The target was a globin domain-containing protein from Nocardia. Its binding site was a mostly helical surface, rich in alanine and other nonpolar residues, with several acidic side chains and the amino terminus alongside.

Target sequence: MNIELLQASWKNVEAVGPEAVEYFYNHLFEAAPAVRPMFPEDMADQRKRFLTGLARIVTNVETLAADPSFVQRLGRDHAANGVVAEQYPVAGASLLATLEHFHGDAWTEELAGTWAAAYGAVADIMLGAAEPATV

Starting sequence of the 82-residue minibinder: SLFLSPESLVAFAKAFFEYMKFQGLYLAKYYGDMEEFEKIKNEVEKTLKNGEMTEEVYFKFFNEYESFKKKVAKALLEDIKN

Folding the sequences together gives this model.
Amino acid sequence: MNIELLQASWKNVEAVGPEAVEYFYNHLFEAAPAVRPMFPEDMADQRKRFLTGLARIVTNVETLAADPSFVQRLGRDHAANGVVAEQYPVAGASLLATLEHFHGDAWTEELAGTWAAAYGAVADIMLGAAEPATV
Amino acid sequence: SLFLSPESLVAFAKAFFEYMKFQGLYLAKYYGDMEEFEKIKNEVEKTLKNGEMTEEVYFKFFNEYESFKKKVAKALLEDIKN
């Protein structure tokens, strides 16, 4: 995976982070209205939490395999709120659409694949952490 | 049920296809089996176009794609680590 490409592409979006996250949630709720009840009516705090968490994950992606603890906790929190495995591709699609929108002509198949693979790796750690311990 | 309505099911399935298309192409190109991926992609696309997506069929495709990803998951995580 080209981590340098991923992080460079993130810097292009980071300057408009709040706008990007707003776009993400608008896209998500249009694409998959069924998830809307899982979120609060006032999205301001949720948007801030998402932006902060996403920035942390992207800037620390190189060490993710060695120290997955933040992503594991995020996965347990999502499961506690009723998020299931089949919903992660929906959010992934909205993330890719958001990145495409704010990259414009800079958006490439390589970037789309890189972001989708990184998102999938994060989602796998989140889902792994959400599984109940076997007695 | 995960899906509240037929419209919700179709919306999830379309989002799944868009995500799978980009992720699966990348994984198959660099870490996996392109022929296996293309079979899954083509069946999902055809099912969506024909209006034949049901909850059972969606979960079948989701599980088929998850199986494909598990085969390549070790290579991807090792590449991130290095």

All structures and outcomes came from comparing computer predictions of the interface, and none was measured. Each round mutated the working design, the best binder so far, and only a variant that ranked higher replaced it.

Round 1 put valine in place of Phe22, in the binder's first helix, and predicted binding improved. Phenylalanine had rested against target Ala112. Valine kept that contact and added target Leu96, suggesting that a compact, branched side chain fitted better there. The mutation was kept.

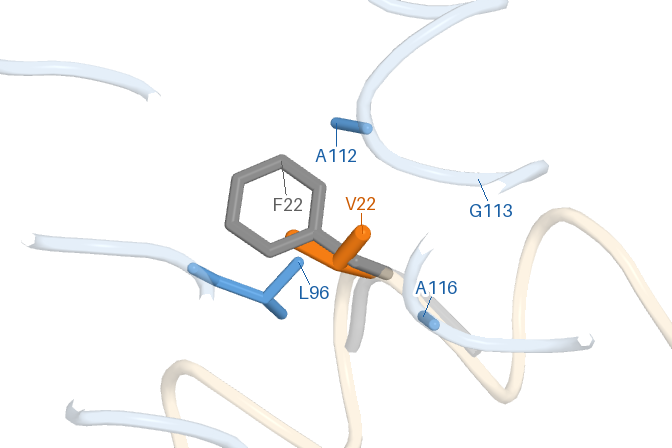
Valine (orange) in place of Phe22 (gray), with target residues in blue, including Leu96 and Ala112. Each close-up shows one of several predicted models, with close polar atoms joined by dashes; only those that persist from model to model count as bonds in the text.

Round 2 tried asparagine in place of Tyr19 and histidine in place of Tyr31, both in the first helix, and ranked far lower. Tyr19 had lain against target Pro89, Gly92, Ala93 and Tyr119, while Tyr31 only grazed target Met1. The variant could not be placed reliably on the target. Losing a large ring from a nonpolar patch was a plausible cause, though neither mutation was tested alone.

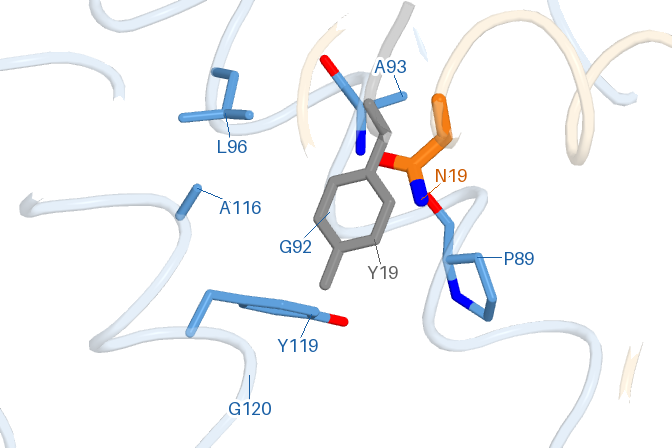
Asparagine in place of Tyr19, with target Pro89, Gly92, Ala93 and Tyr119.

With valine in place of Phe12 in round 3, predicted binding was essentially unchanged. This first-helix position still touched target Val90 but lost target Ala32 and Gln87, so the ring's extra reach apparently mattered little. Phenylalanine stayed.

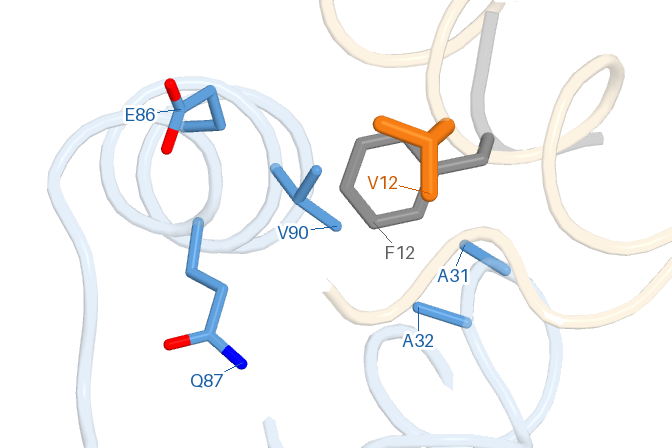
Valine in place of Phe12, with target Ala32, Gln87 and Val90.

Round 4 introduced glutamate in place of Phe59 and valine in place of Leu76, in the third helix, giving a far better predicted binder. Glutamate lay against target Glu86, as phenylalanine had, despite their like charges. Valine brushed target Met1, Ala117 and Ala121, where leucine had made no consistent contact. Binder Leu77 also gained target Leu64 and Ala65, and binder Asp79 settled against target Met1. The end of the helix may have seated better, but neither mutation could be credited alone. Both were carried forward.

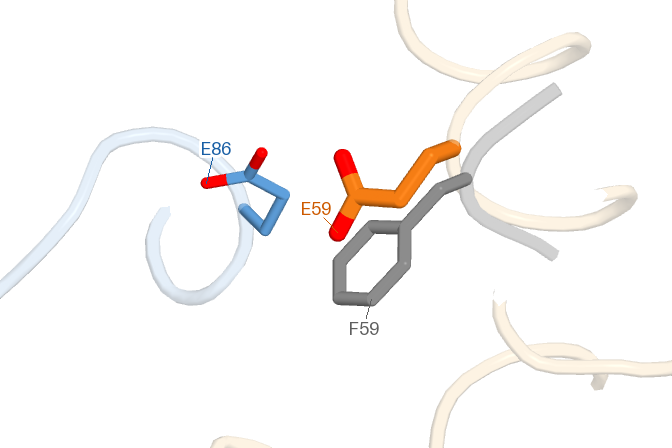
Glutamate in place of Phe59, with target Glu86.

In round 5, leucine in place of Tyr26 greatly reduced predicted binding. From the first helix, tyrosine had covered target Gly113, Thr114 and Ala117; with leucine, no dependable binding arrangement emerged. Such small residues leave a shallow surface, which probably suited a broad ring better.

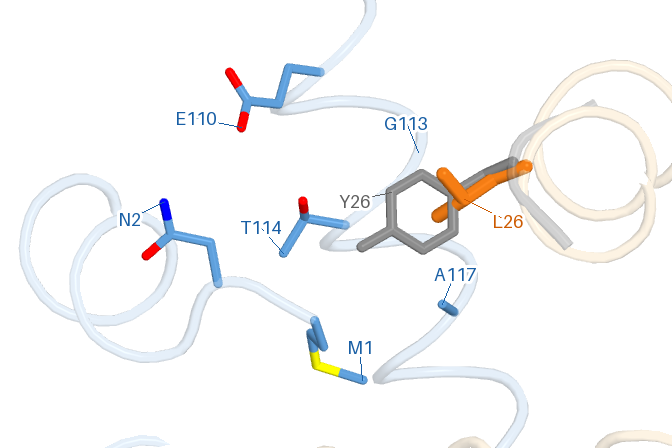
Leucine in place of Tyr26, with target Gly113, Thr114 and Ala117.

Round 6, with aspartate in place of Glu59, ranked about the same. The shorter acid stopped packing against target Glu86 but remained near its negative charge, and binder Leu2 picked up target Val84. The lost packing seemed dispensable, and the working design retained glutamate.

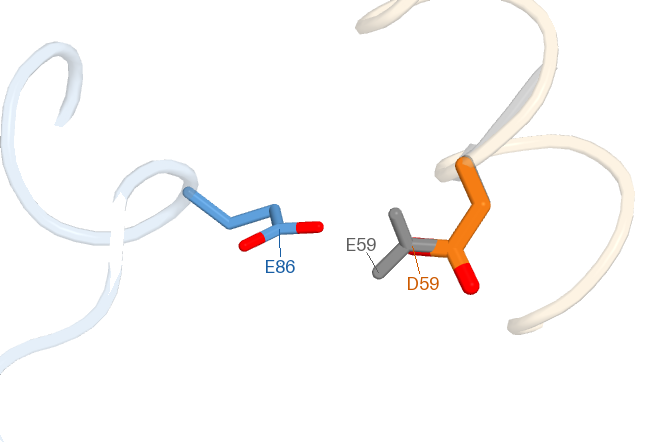
Aspartate in place of Glu59, with target Glu86.

Round 7 put alanine in place of Lys81, at the end of the third helix, and ranked higher. Lysine had leaned on target Ala65, whereas alanine only skimmed target Glu62. These contacts did not explain the gain. Alanine joined the working design.

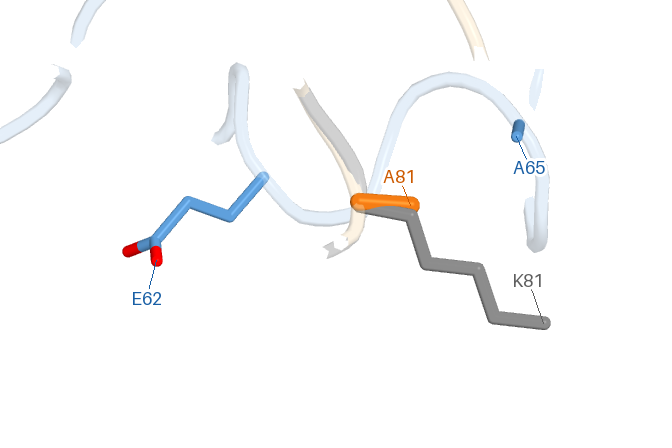
Alanine in place of Lys81, with target Glu62 and Ala65.

Lysine in place of Ala73, in round 8, was computed to be strongly unfavorable. This third-helix alanine had scarcely reached target Asp124, and lysine packed against it. Although those charges were complementary, binder Leu77 lost target Leu64 and Ala65, and binder Asp79 lost its packing with target Met1. The added bulk may have pushed the helix end away.

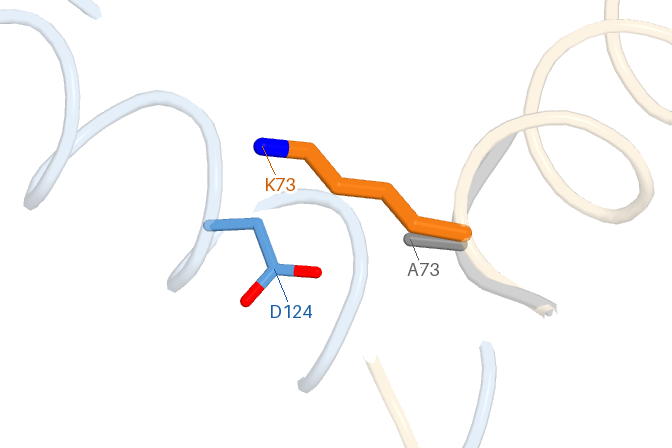
Lysine in place of Ala73, with target Asp124.

Round 9 used phenylalanine in place of Asp79 and gave a much poorer predicted binder. Both residues touched target Met1 from the third helix, but only aspartate hydrogen-bonded to its backbone. Binder Tyr31 gained a bond to that backbone, while binder Tyr30 lost target Glu110 and binder Phe12 lost target Glu86. The target's amino terminus seemed to prefer a small hydrogen-bond acceptor here.

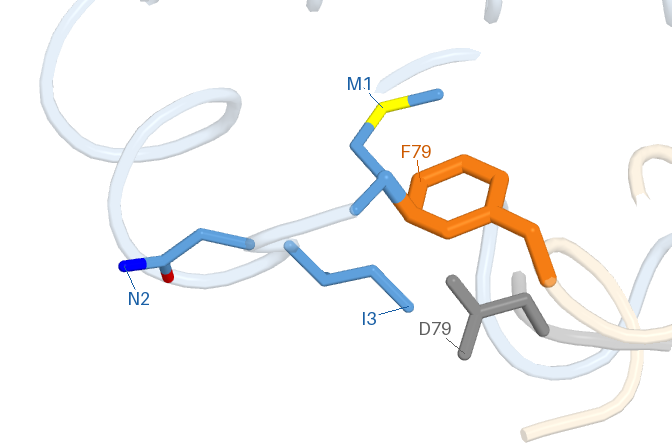
Phenylalanine in place of Asp79, with target Met1, Asn2 and Ile3.

Round 10 combined leucine in place of Ala15 with tyrosine in place of Phe62, leaving predicted binding about unchanged. In the first helix, leucine traded target Val90 for Ala31 and Ala93. In the third, tyrosine kept target Ala85, Glu86 and Pro89 and added a hydrogen bond to the Ala85 backbone. Binder Phe12 lost target Glu86 and Gln87, however, and binder Tyr58 lost its bond to the Glu86 backbone. Gains and losses may have cancelled, and neither mutation was kept.

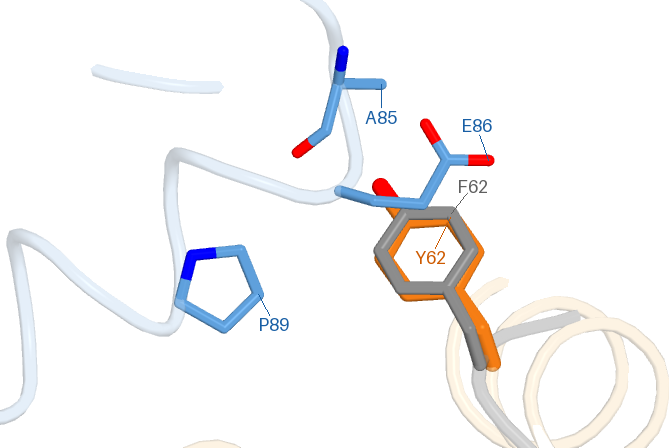
Tyrosine in place of Phe62, with target Ala85, Glu86 and Pro89.

With asparagine in place of Ile80, round 11 ranked far lower. Near the end of the third helix, isoleucine had nestled among target Met1, Ile3 and Val61. Asparagine added a hydrogen bond to the Met1 backbone but gave up Val61, and binder Phe12 and Tyr30 lost target Glu86 and Glu110, respectively. A polar amide was probably a poor match for this hydrophobic cluster.

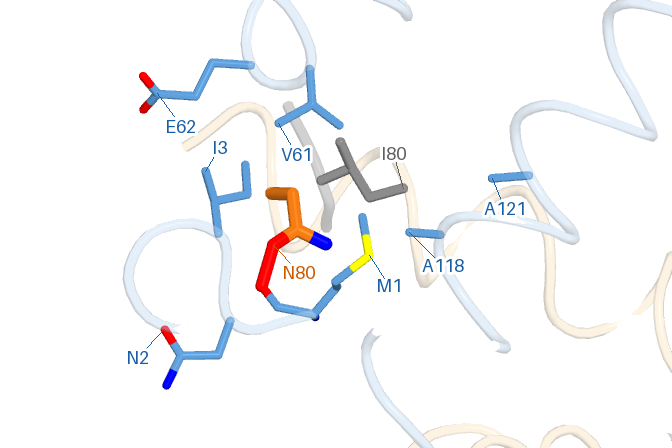
Asparagine in place of Ile80, with target Met1, Ile3 and Val61.

Round 12 paired phenylalanine in place of Tyr19 with tyrosine in place of Leu77, and predicted binding was reduced. Phenylalanine kept the old ring's contacts and added target Leu96 and Ala116. In the third helix, the new tyrosine left target Leu64 and Ala65 for Ala121, bonding to its backbone. Binder Gln23 also lost its hydrogen bond to target Ala116. Losing the leucine's nonpolar packing may have been the cost, though this round did not separate the mutations.

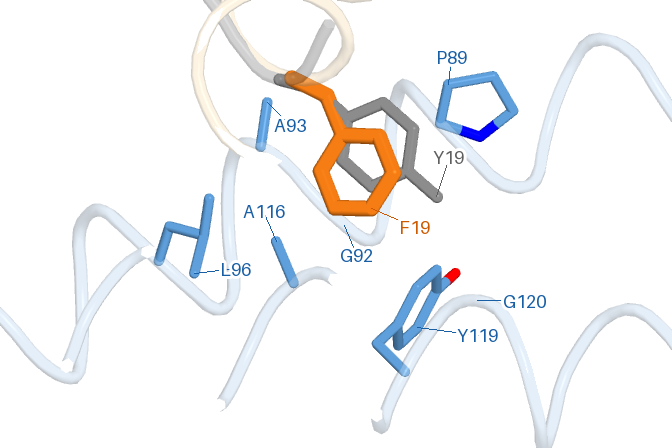
Phenylalanine in place of Tyr19, with target Pro89, Leu96, Ala116 and Tyr119.

In round 13, isoleucine in place of Leu27 and histidine in place of Phe62 made a poorer predicted binder. Isoleucine, in the first helix, lost a faint contact with target Ala117. Histidine held target Ala85 and Glu86 but lost Pro89. A smaller, more polar ring may have covered the proline less well, although either mutation could have been responsible.

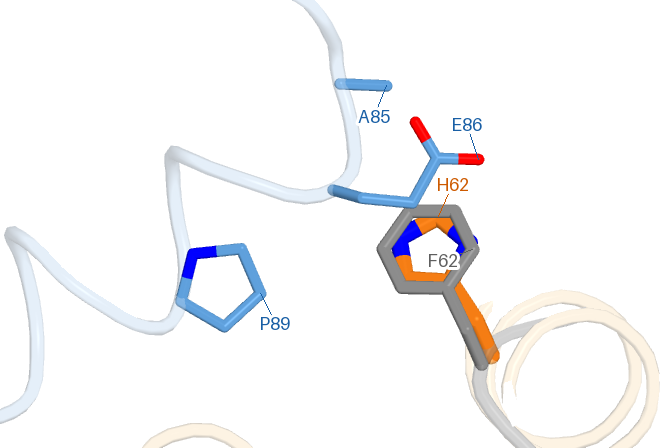
Histidine in place of Phe62, with target Ala85, Glu86 and Pro89.

Round 14 brought arginine in place of Tyr30 and phenylalanine in place of Leu77, and ranked much lower. The first-helix tyrosine had packed against and hydrogen-bonded to target Glu110, whereas arginine found no lasting partner. Phenylalanine met target Ile125 instead of Leu64 and Ala65, while nearby binder Asp79 and Ile80 lost target Met1 and Ile3, respectively. Either disturbance could have mattered, and a new salt bridge from binder Lys29 to target Glu109 did not compensate.

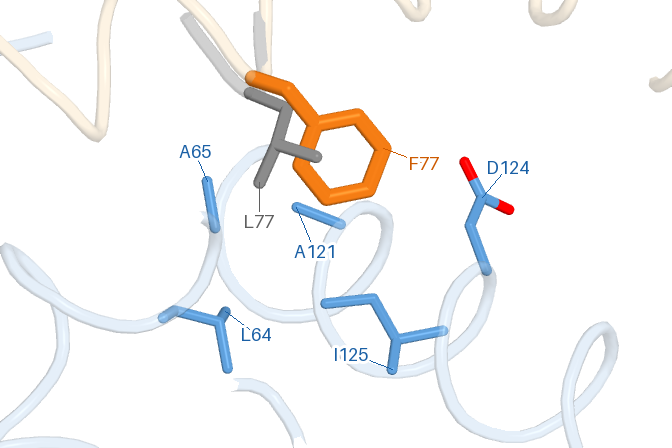
Phenylalanine in place of Leu77, with target Leu64, Ala65 and Ile125.

Isoleucine in place of Leu25, in round 15, was computed to be roughly neutral. This first-helix position lost its packing against target Glu109, a contact that apparently contributed little. Leucine remained.

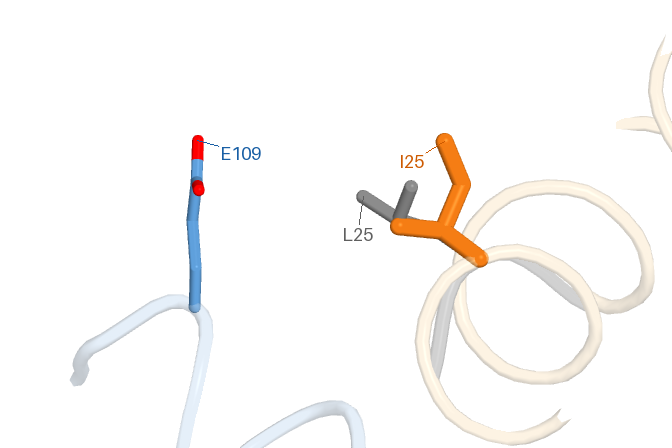
Isoleucine in place of Leu25, with target Glu109.

Round 16 put arginine in place of Tyr31, and predicted binding was sharply reduced. Tyrosine had touched target Met1 only lightly, and arginine made no stable contact. Binder Tyr30 also lost target Glu110, and binder Leu77 lost target Leu64, so the ring may have helped position other interface residues.

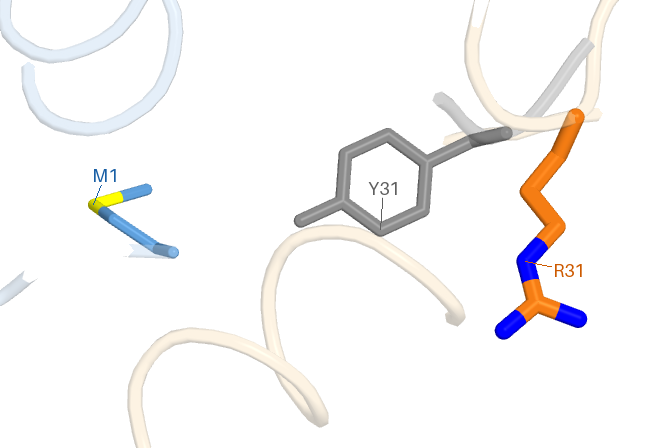
Arginine in place of Tyr31, with target Met1.

Round 17 paired phenylalanine in place of Tyr19 with phenylalanine in place of Tyr58, and predicted binding improved. Binder Phe19 again added target Leu96 and Ala116. Binder Phe58, in the third helix, stayed against target Glu86 without the former backbone hydrogen bond. A wholly nonpolar ring plausibly suited the patch around position 19, though neither mutation was isolated. Both were kept, and the result pointed toward binder Tyr77 as the liability in round 12.

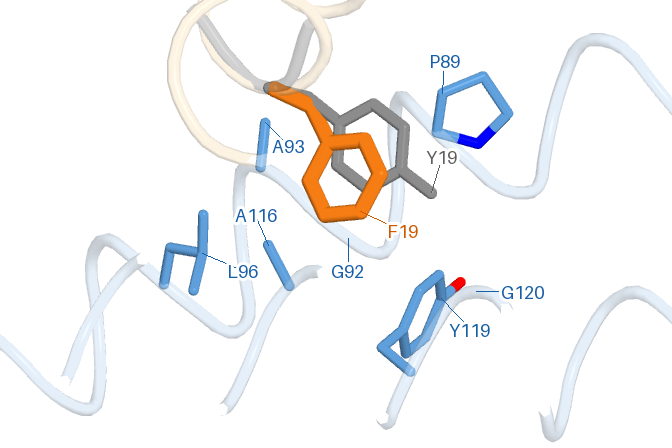
Phenylalanine in place of Tyr19, with target Gly92, Ala93, Leu96 and Ala116.

The round 17 variant ranked highest overall and was a far better predicted binder than the start. It carried Phe19, Val22, Phe58, Glu59, Val76 and Ala81.

Its sequence: SLFLSPESLVAFAKAFFEFMKVQGLYLAKYYGDMEEFEKIKNEVEKTLKNGEMTEEVFEKFFNEYESFKKKVAKAVLEDIAN

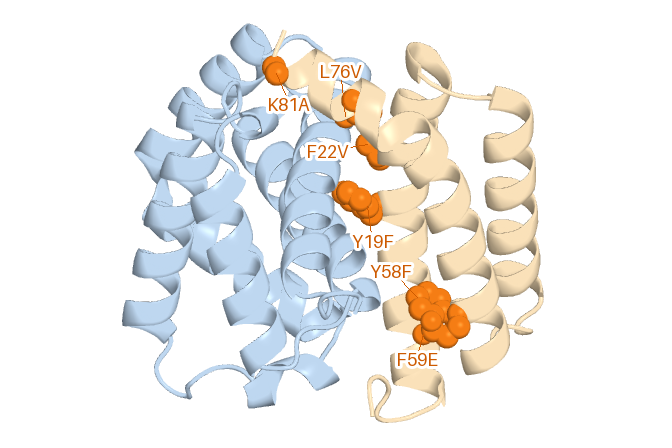
The final complex, with the target pale blue, the binder pale orange and side chains differing from the start as orange spheres.

On the binder's first helix, the predictions favored aromatic rings at positions 19 and 26, lying over the target's glycine- and alanine-bearing surfaces, with a compact valine at 22. Tyrosine was preferred to arginine at 31, and possibly at 30. On the third helix, they favored a hydrogen-bonding aspartate at 79 and a hydrophobic isoleucine at 80, both beside the target's amino terminus, and alanine over lysine at 73 and 81. Paired mutations gave less certain support to leucine at 77 and a six-membered aromatic ring at 62, while positions 12, 25 and 59 tolerated the substitutions tried. The changes to avoid, by these predictions, were removing the ring at 26 or 31 and probably 19, putting polar groups into nonpolar patches, and adding bulk near the end of the third helix.